Substitutions in a minibinder against a DUF6950 domain-containing protein

The target was a DUF6950 domain-containing protein from Hyphomicrobiales, or possibly one domain of it.

Target sequence: MRETDALDDYLSEERNHPFEWSSRRNGDCQLFLAGWVERIGWPGAGLPWRNRYSNENEARILLGERGGAVSAWCDLLGPPRMGSAARRGDVGQMAVDGWHLGMICTGTMWVIRAGEGGIRFVRPRTEIIVWDVGFS

Starting binder: MSRRLLERILRIIKKLERAANNYDVERVRELSKELDELVEDLTDEDLRGMIEYFLQDFKVVEDPEKLREYKEEHREDIREVIRRLRRRRR

Predicted starting complex, target first:
Amino acid sequence: MRETDALDDYLSEERNHPFEWSSRRNGDCQLFLAGWVERIGWPGAGLPWRNRYSNENEARILLGERGGAVSAWCDLLGPPRMGSAARRGDVGQMAVDGWHLGMICTGTMWVIRAGEGGIRFVRPRTEIIVWDVGFS
Amino acid sequence: MSRRLLERILRIIKKLERAANNYDVERVRELSKELDELVEDLTDEDLRGMIEYFLQDFKVVEDPEKLREYKEEHREDIREVIRRLRRRRR
């Protein structure tokens, strides 16, 4: 039996959170990732965005000032990992209909902030840009 | 994690497989909703998440052709879940 780790704890906590464009908590798909990396070694990762927007349009504008989701995460975490398998705890971005969907690798699958609230495990059908966060 | 919970989950997943193999769409939906409620008590987030992943389709399946598609799509995940449940019961 695998021992509980920090990601298990984070997912258990986040399962009860609604989806929100609110930047106070980990309510949207990008802040969901921010909350995770803050827990494991990047304190303040979400500070540039928390309390700064309350709807999708405002979020798009603010993220666009950083050059988009991929650019914002590169600024924080450095260059993404290319061509390597993701490991448990790595963060990812997948392009979807003019937006990027943030996700966390569980080792077996990926997990996202679900639009209906909570979290959802998924198997992405397209390439994911991945950052090694040193968790595994 | 409760051994009784794991045994109940395994039993329902096997019933779900049988209902799906018989193309009993309504039964598949019923069992899927029952399983969805039961997994809320799992503390293993990976196992719960894997089960919820395939249940999102089976809970809403409308006809036998879609059931066939979902069976094939999720076959390997279901077998892996069964394997993990059997290991954890030991």
């Amino acid at each position: 039996m695998r021992e509980t780790d920090a990601l298990d704890d984070y997912l258990s906590e986040e399962r009860n959170h609604p989806f929100e464009w609110s930047s106070r908590r980990n309510g949207d798909c990008q802040l969901f990732l921010a909350g995770w990396v803050e827990r494991i070694g990047w304190p303040g990762a979400g500070l540039p965005w928390r309390n700064r927007y309350s709807n999708e349009n405002e979020a798009r504008i603010l993220l666009g000032e950083r050059g988009g989701a991929v650019s914002a995460w590169c600024d924080l975490l450095g260059p993404p990992r290319m061509g390597s398998a993701a490991r448990r705890g790595d963060v990812g971005q997948m392009a979807v209909d003019g937006w990027h969907l943030g996700m966390i690798c569980t080792g077996t699958m990926w997990v996202i902030r679900a639009g209906e609230g909570g979290i959802r495990f998924v198997r992405p059908r397209t390439e994911i840009i991945v950052w090694d966060v040193g968790f595994s | 994690m409760s051994r009784r919970l794991l045994e109940r989950i395994l039993r329902i997943i096997k019933k779900l497989e049988r209902a799906a193999n018989n193309y009993d769409v309504e039964r598949v939906r019923e069992l899927s909703k029952e399983l969805d409620e039961l997994v809320e008590d799992l503390t293993d987030e990976d196992l719960r998440g894997m089960i919820e992943y395939f249940l999102q389709d089976f809970k809403v399946v409308e006809d036998p052709e879609k059931l066939r598609e979902y069976k094939e799509e999720h076959r390997e995940d279901i077998r892996e879940v069964i394997r993990r449940l059997r290991r954890r019961r030991r």

Every structure and every effect on binding described here came from computational prediction, and none was measured.

The first step combined E45Q, R48K and G49A in the binder's third helix and was predicted to be severely damaging. E45 had lain against target S12 and formed a salt bridge with target R15, which R48 also touched, while G49 only grazed target R15 and F121. The variant had no reliable binding pose. The lost charge pair or crowding from alanine may have contributed, but neither was tested alone.

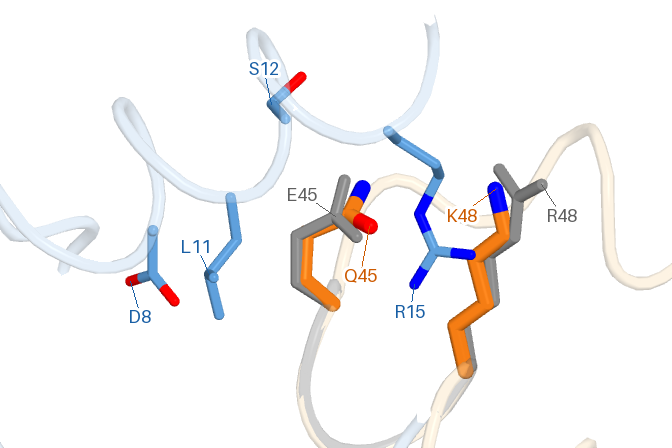
E45Q and R48K overlaid on the earlier pose near target D8, L11, S12 and R15, with old side chains in gray, new ones in orange and target residues in blue. Dashes in these pictures mark polar contacts in a single prediction; the discussion ignores those that don't recur across predictions.

With E40K and E45H, predicted binding was stronger, and the pair was carried forward. Position 40, in the second helix, had no lasting target contact as either residue. H45 gave up the salt bridge but lay against target D8, L11 and R15 and hydrogen bonded to D8, S12 and R15. Binder D46 meanwhile traded salt bridges with target R2 and R88 for contact with T106. Broader coverage of the target helix plausibly helped, though K40 may have shared the credit.

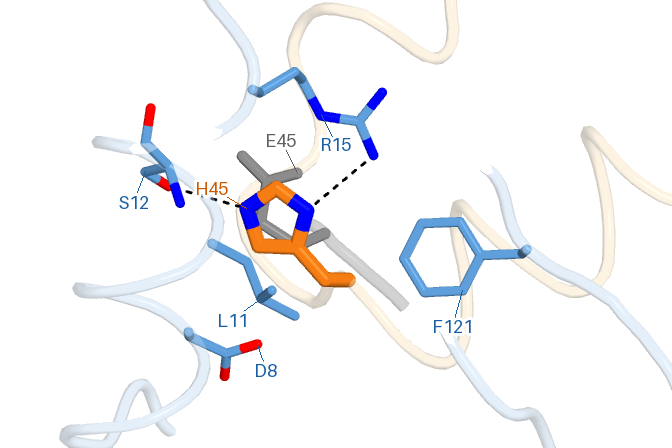
E45H beside target D8, L11, S12, R15 and F121.

Making D46N, R48V and Y53F together in the third helix greatly weakened predicted binding. D46 had hydrogen bonded to the target stretch from T106 to M109, R48 had leaned on target R15, and Y53 had rested on target M109, V122 and R123. The variant lacked two charges and a hydroxyl and could not be placed with confidence, leaving the responsible substitution unclear.

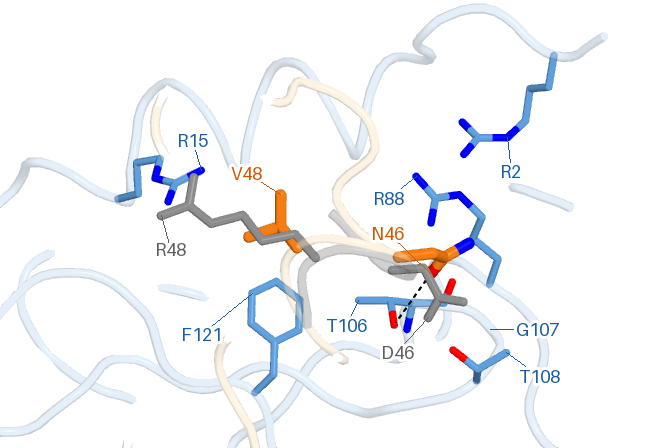
D46N and R48V with target R2, R15, R88, T106 to T108 and F121.

M50D on its own was predicted to be highly damaging. The methionine, also in the third helix, had made nonpolar contact with target T108 and M109, and no dependable pose remained without it. A short, charged side chain probably suited this spot poorly, since it would have to shed water with little to compensate.

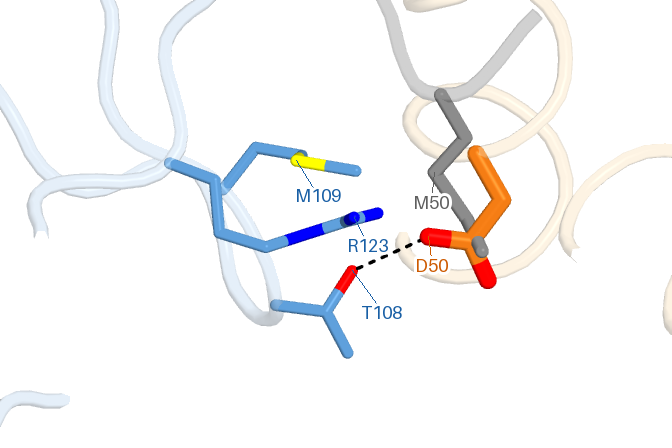
M50D near target T108, M109 and R123.

Predicted binding was far weaker with H45Q, R48K and Y53E. These replaced the histidine spread over the target helix, the arginine beside target R15 and the aromatic ring on target M109, V122 and R123. The resulting pose was too uncertain to interpret. Putting a carboxylate on that partly hydrophobic patch was a plausible cause, although Q45 and K48 had also both been present in the first step.

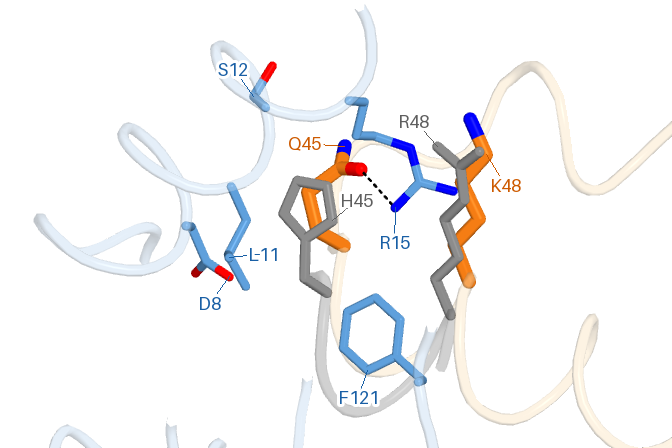
H45Q and R48K beside target D8, L11, S12, R15 and F121.

E73D and R84F, both in the fourth helix, were predicted to do heavy damage. In the best design so far, E73 formed a salt bridge with target R125 and R84 hydrogen bonded to target T108. Aspartate has less reach and phenylalanine cannot make that hydrogen bond, but without a credible pose for the variant these remained only possible explanations.

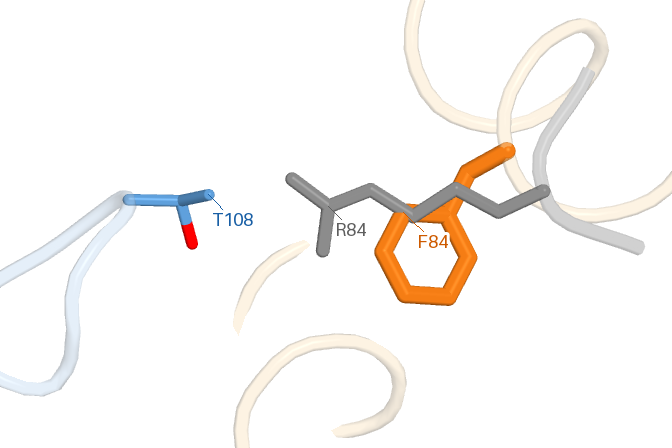
R84F next to target T108.

The combination of D46N, E52R and D77E made predicted binding much weaker. It neutralized the aspartate at the target's T106 to M109 stretch, reversed the charge paired with target R15, and lengthened the fourth-helix acid paired with target R123. No convincing complex emerged. Any of these disturbances to the polar contacts could have been responsible.

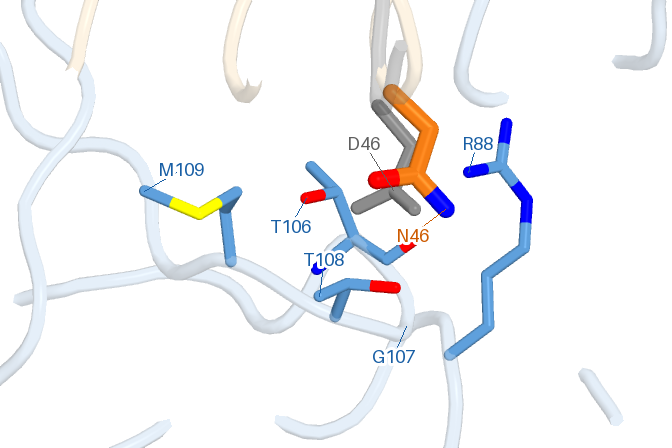
D46N overlaid on the earlier pose, with target R88 and T106 to M109.

M1Q with R84S was predicted to be damaging, though less severely. The binder's first residue had no persistent target contact before or after, whereas S84 lost the arginine's hydrogen bond to target T108. Binder H45 also lost its backbone hydrogen bond to target D8, and D46 swung from T106 back toward target R2 and R88. The shortening at position 84 seemed the likelier cause, though it was not isolated.

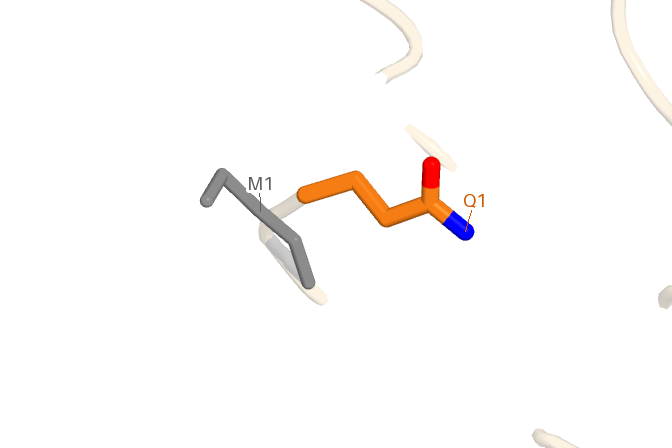
M1Q with the old binder overlaid on the new pose, and no target residue near enough to draw.

For D46Y, Y53L and Q56Y, predicted binding fell sharply. A bulky ring replaced the small hydrogen-bonding aspartate, and leucine replaced the ring lying on target M109, V122 and R123. Q56, farther along the third helix, had no stable target contact at this stage. No trustworthy pose was found, and suspicion fell mainly on the two positions that had been in contact.

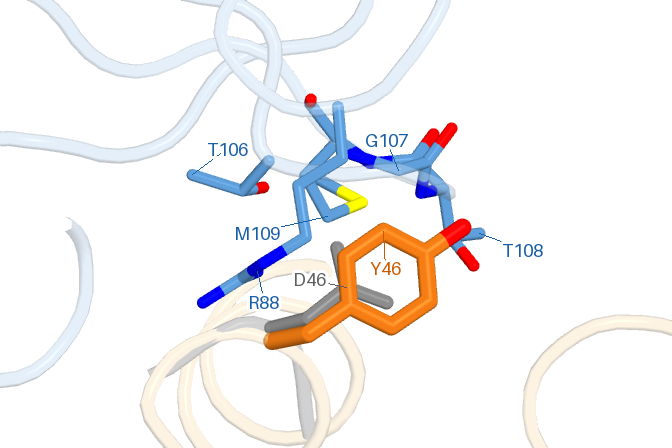
D46Y overlaid on the earlier pose, with target R88 and T106 to M109.

The single substitution E52N was predicted to be very damaging. The glutamate's salt bridge with target R15 disappeared, and the asparagine lay against target F121 instead. The binder shifted, with H45 moving from target D8 toward R88 and binder R48 pairing with D8. In this design, E52 may have held the pose by offsetting the repulsion between binder R48 and target R15.

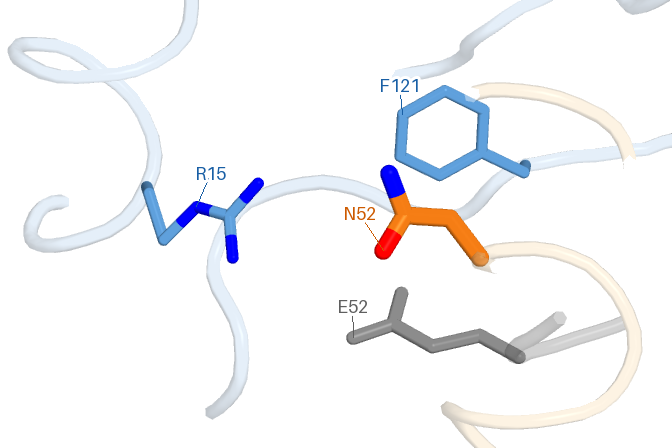
E52N with target R15 and F121.

D46Q and E73D together left predicted binding far weaker. Both altered the reach of a polar side chain, one at the target's T106 to M109 stretch and the other at the salt bridge with target R125, and the binder no longer docked reliably. Both positions had been changed in earlier damaging combinations, so their effects could not be separated.

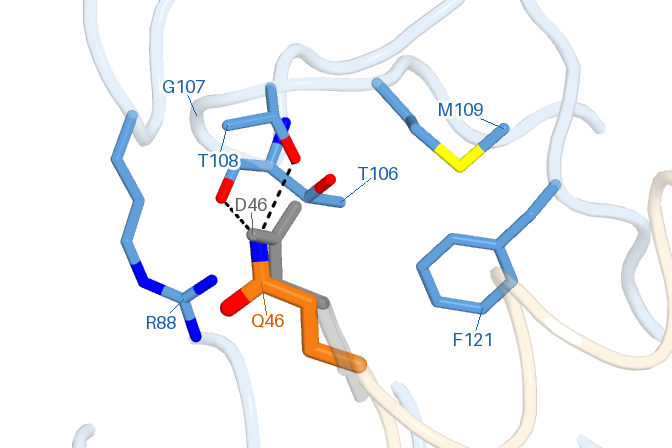
D46Q near target R88, T106 to M109 and F121.

M1I and E52R resulted in weaker predicted binding. Binder position 1 again made no lasting contact. R52 touched target F121 but put a positive charge near target R15, where there had been a salt bridge. The pose shifted, drawing binder H45 toward target T4 and R88. This fitted a need for charge balance around R15, although the contacts did not explain why the penalty was smaller than for E52N.

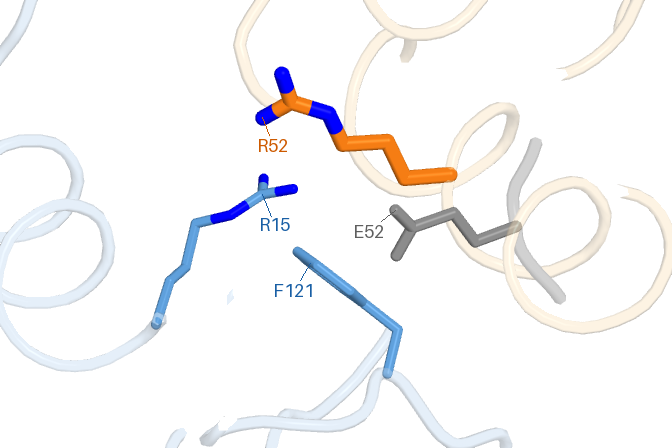
E52R with target R15 and F121.

R48Y alone was predicted to be advantageous and joined K40 and H45 in the best design so far. The arginine had sat close to the like-charged target R15, whereas the tyrosine packed against target F121. The backbones of binder K40 and L42 gained hydrogen bonds to R15, and binder E52 lost its salt bridge to it. Removing the repulsion while adding aromatic contact probably explained the gain.

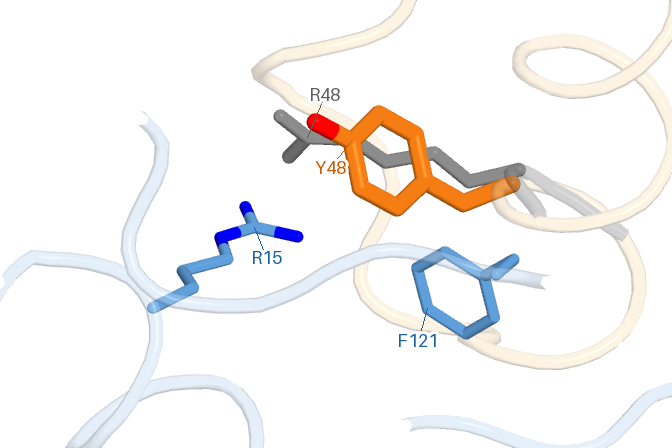
R48Y with target R15 and F121.

E37K with D46E was predicted to be strongly damaging. Position 37, in the second helix, made no sustained contact either way. E46 only brushed target R2, R88 and T106 to T108, without the aspartate's hydrogen bonds. Binder M50 also came away from target T108 and M109, and R84 lost its bond to T108. Since glutamate kept the charge, the short length of D46 appeared to matter, though an effect of K37 was not excluded.

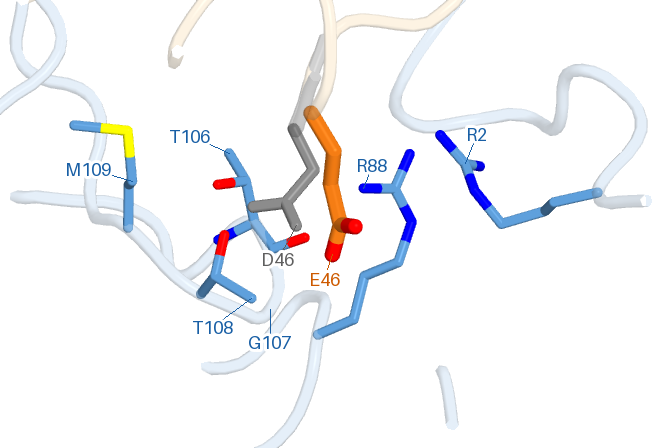
D46E among target R2, R88 and T106 to M109.

Predicted binding became stronger with V39I, H45M and E52N, and all three were kept. I39, in the second helix, gained a backbone hydrogen bond to target R15. M45 lacked the histidine's hydrogen bonds but still covered target D8, L11, S12 and R15. N52 replaced a glutamate that by then had no regular partner, touching target F121 and hydrogen bonding to its backbone. E52N had been very damaging earlier, and the arrival of Y48 may have made the acid dispensable, but no member of this trio could be credited individually.

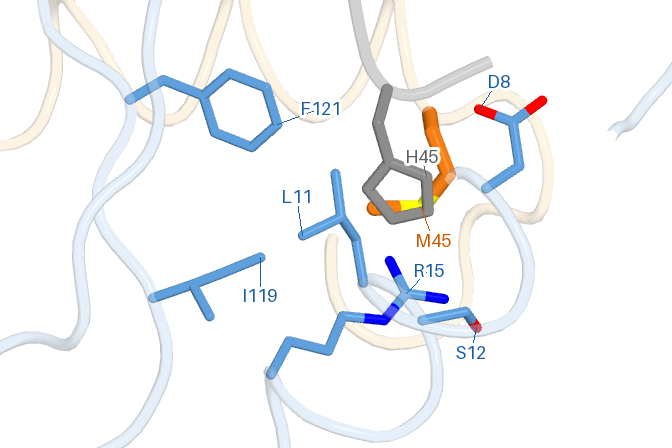
H45M with target D8, L11, S12, R15, I119 and F121.

L42I, M50L and L55V were also predicted to be advantageous as a group and were retained. I42, in the loop before the third helix, kept the backbone hydrogen bond to target R15. L50 lightly touched target M109, as the methionine had, and also R123, while position 55 stayed out of steady contact. Binder I39 lost its bond to R15, and Y48 lost a contact with target I119. These contacts did not account for the improvement.

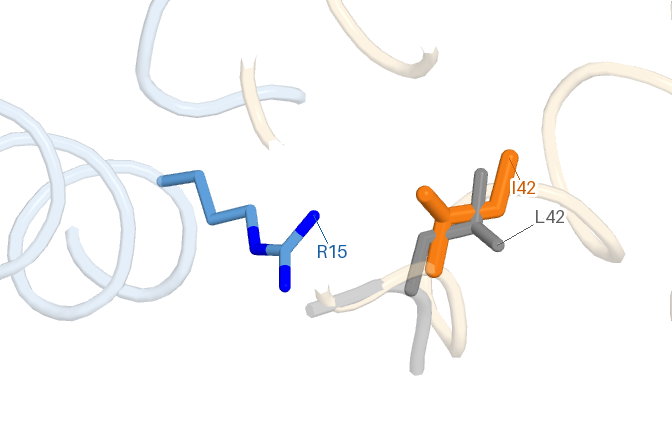
L42I next to target R15.

Y53W was predicted to be tolerated, with essentially no change, so tyrosine stayed. Both rings lay on target M109, F121, V122 and R123. Elsewhere, binder M45 gained contact with target F121 and binder D44 lost contact with target M1. The patch appeared to accept a larger aromatic side chain without rewarding it.

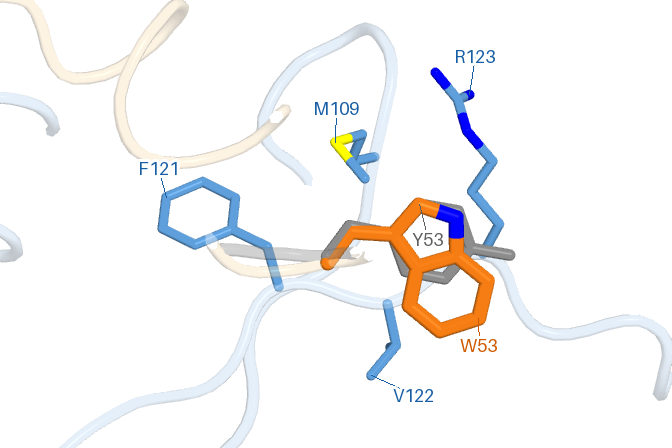
Y53W against target M109, F121, V122 and R123.

The best design overall carried V39I, E40K, L42I, E45M, R48Y, M50L, E52N and L55V. Its interface was modelled with confidence, and its predicted binding was much stronger than that of the starting binder.

Final binder: MSRRLLERILRIIKKLERAANNYDVERVRELSKELDELIKDITDMDLYGLINYFVQDFKVVEDPEKLREYKEEHREDIREVIRRLRRRRR

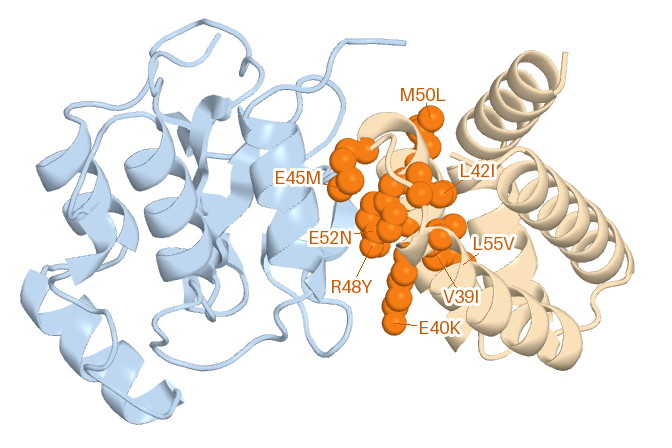
The final complex, with the target in pale blue, the binder in pale orange and side chains that differ from the start as orange spheres.

The predictions favored an interface built on the binder's third helix. Methionine or histidine at position 45 covered the target helix from D8 to R15, and tyrosine at 48 met target R15 and F121 without charge repulsion. Position 53 suited tyrosine or tryptophan over target M109 and F121 to R123, and position 50 suited methionine or leucine. With Y48 present, asparagine at 52 could bond to the target F121 backbone. Position 46 was best left as aspartate, finally paired with target R2, since every variant replacing it fared much worse, although each carried other substitutions. Supporting contacts ran from the binder's I42 backbone to target R15, from D44 to target M1, from Q56 and D57 to target R120, and from D77 to target R123.

The predictions argued against aspartate at binder position 50, positive charge facing target R15, and removing E52 while R48 remained. More tentatively, since the evidence came only from combinations, they also favored leaving binder E73 and R84 unchanged.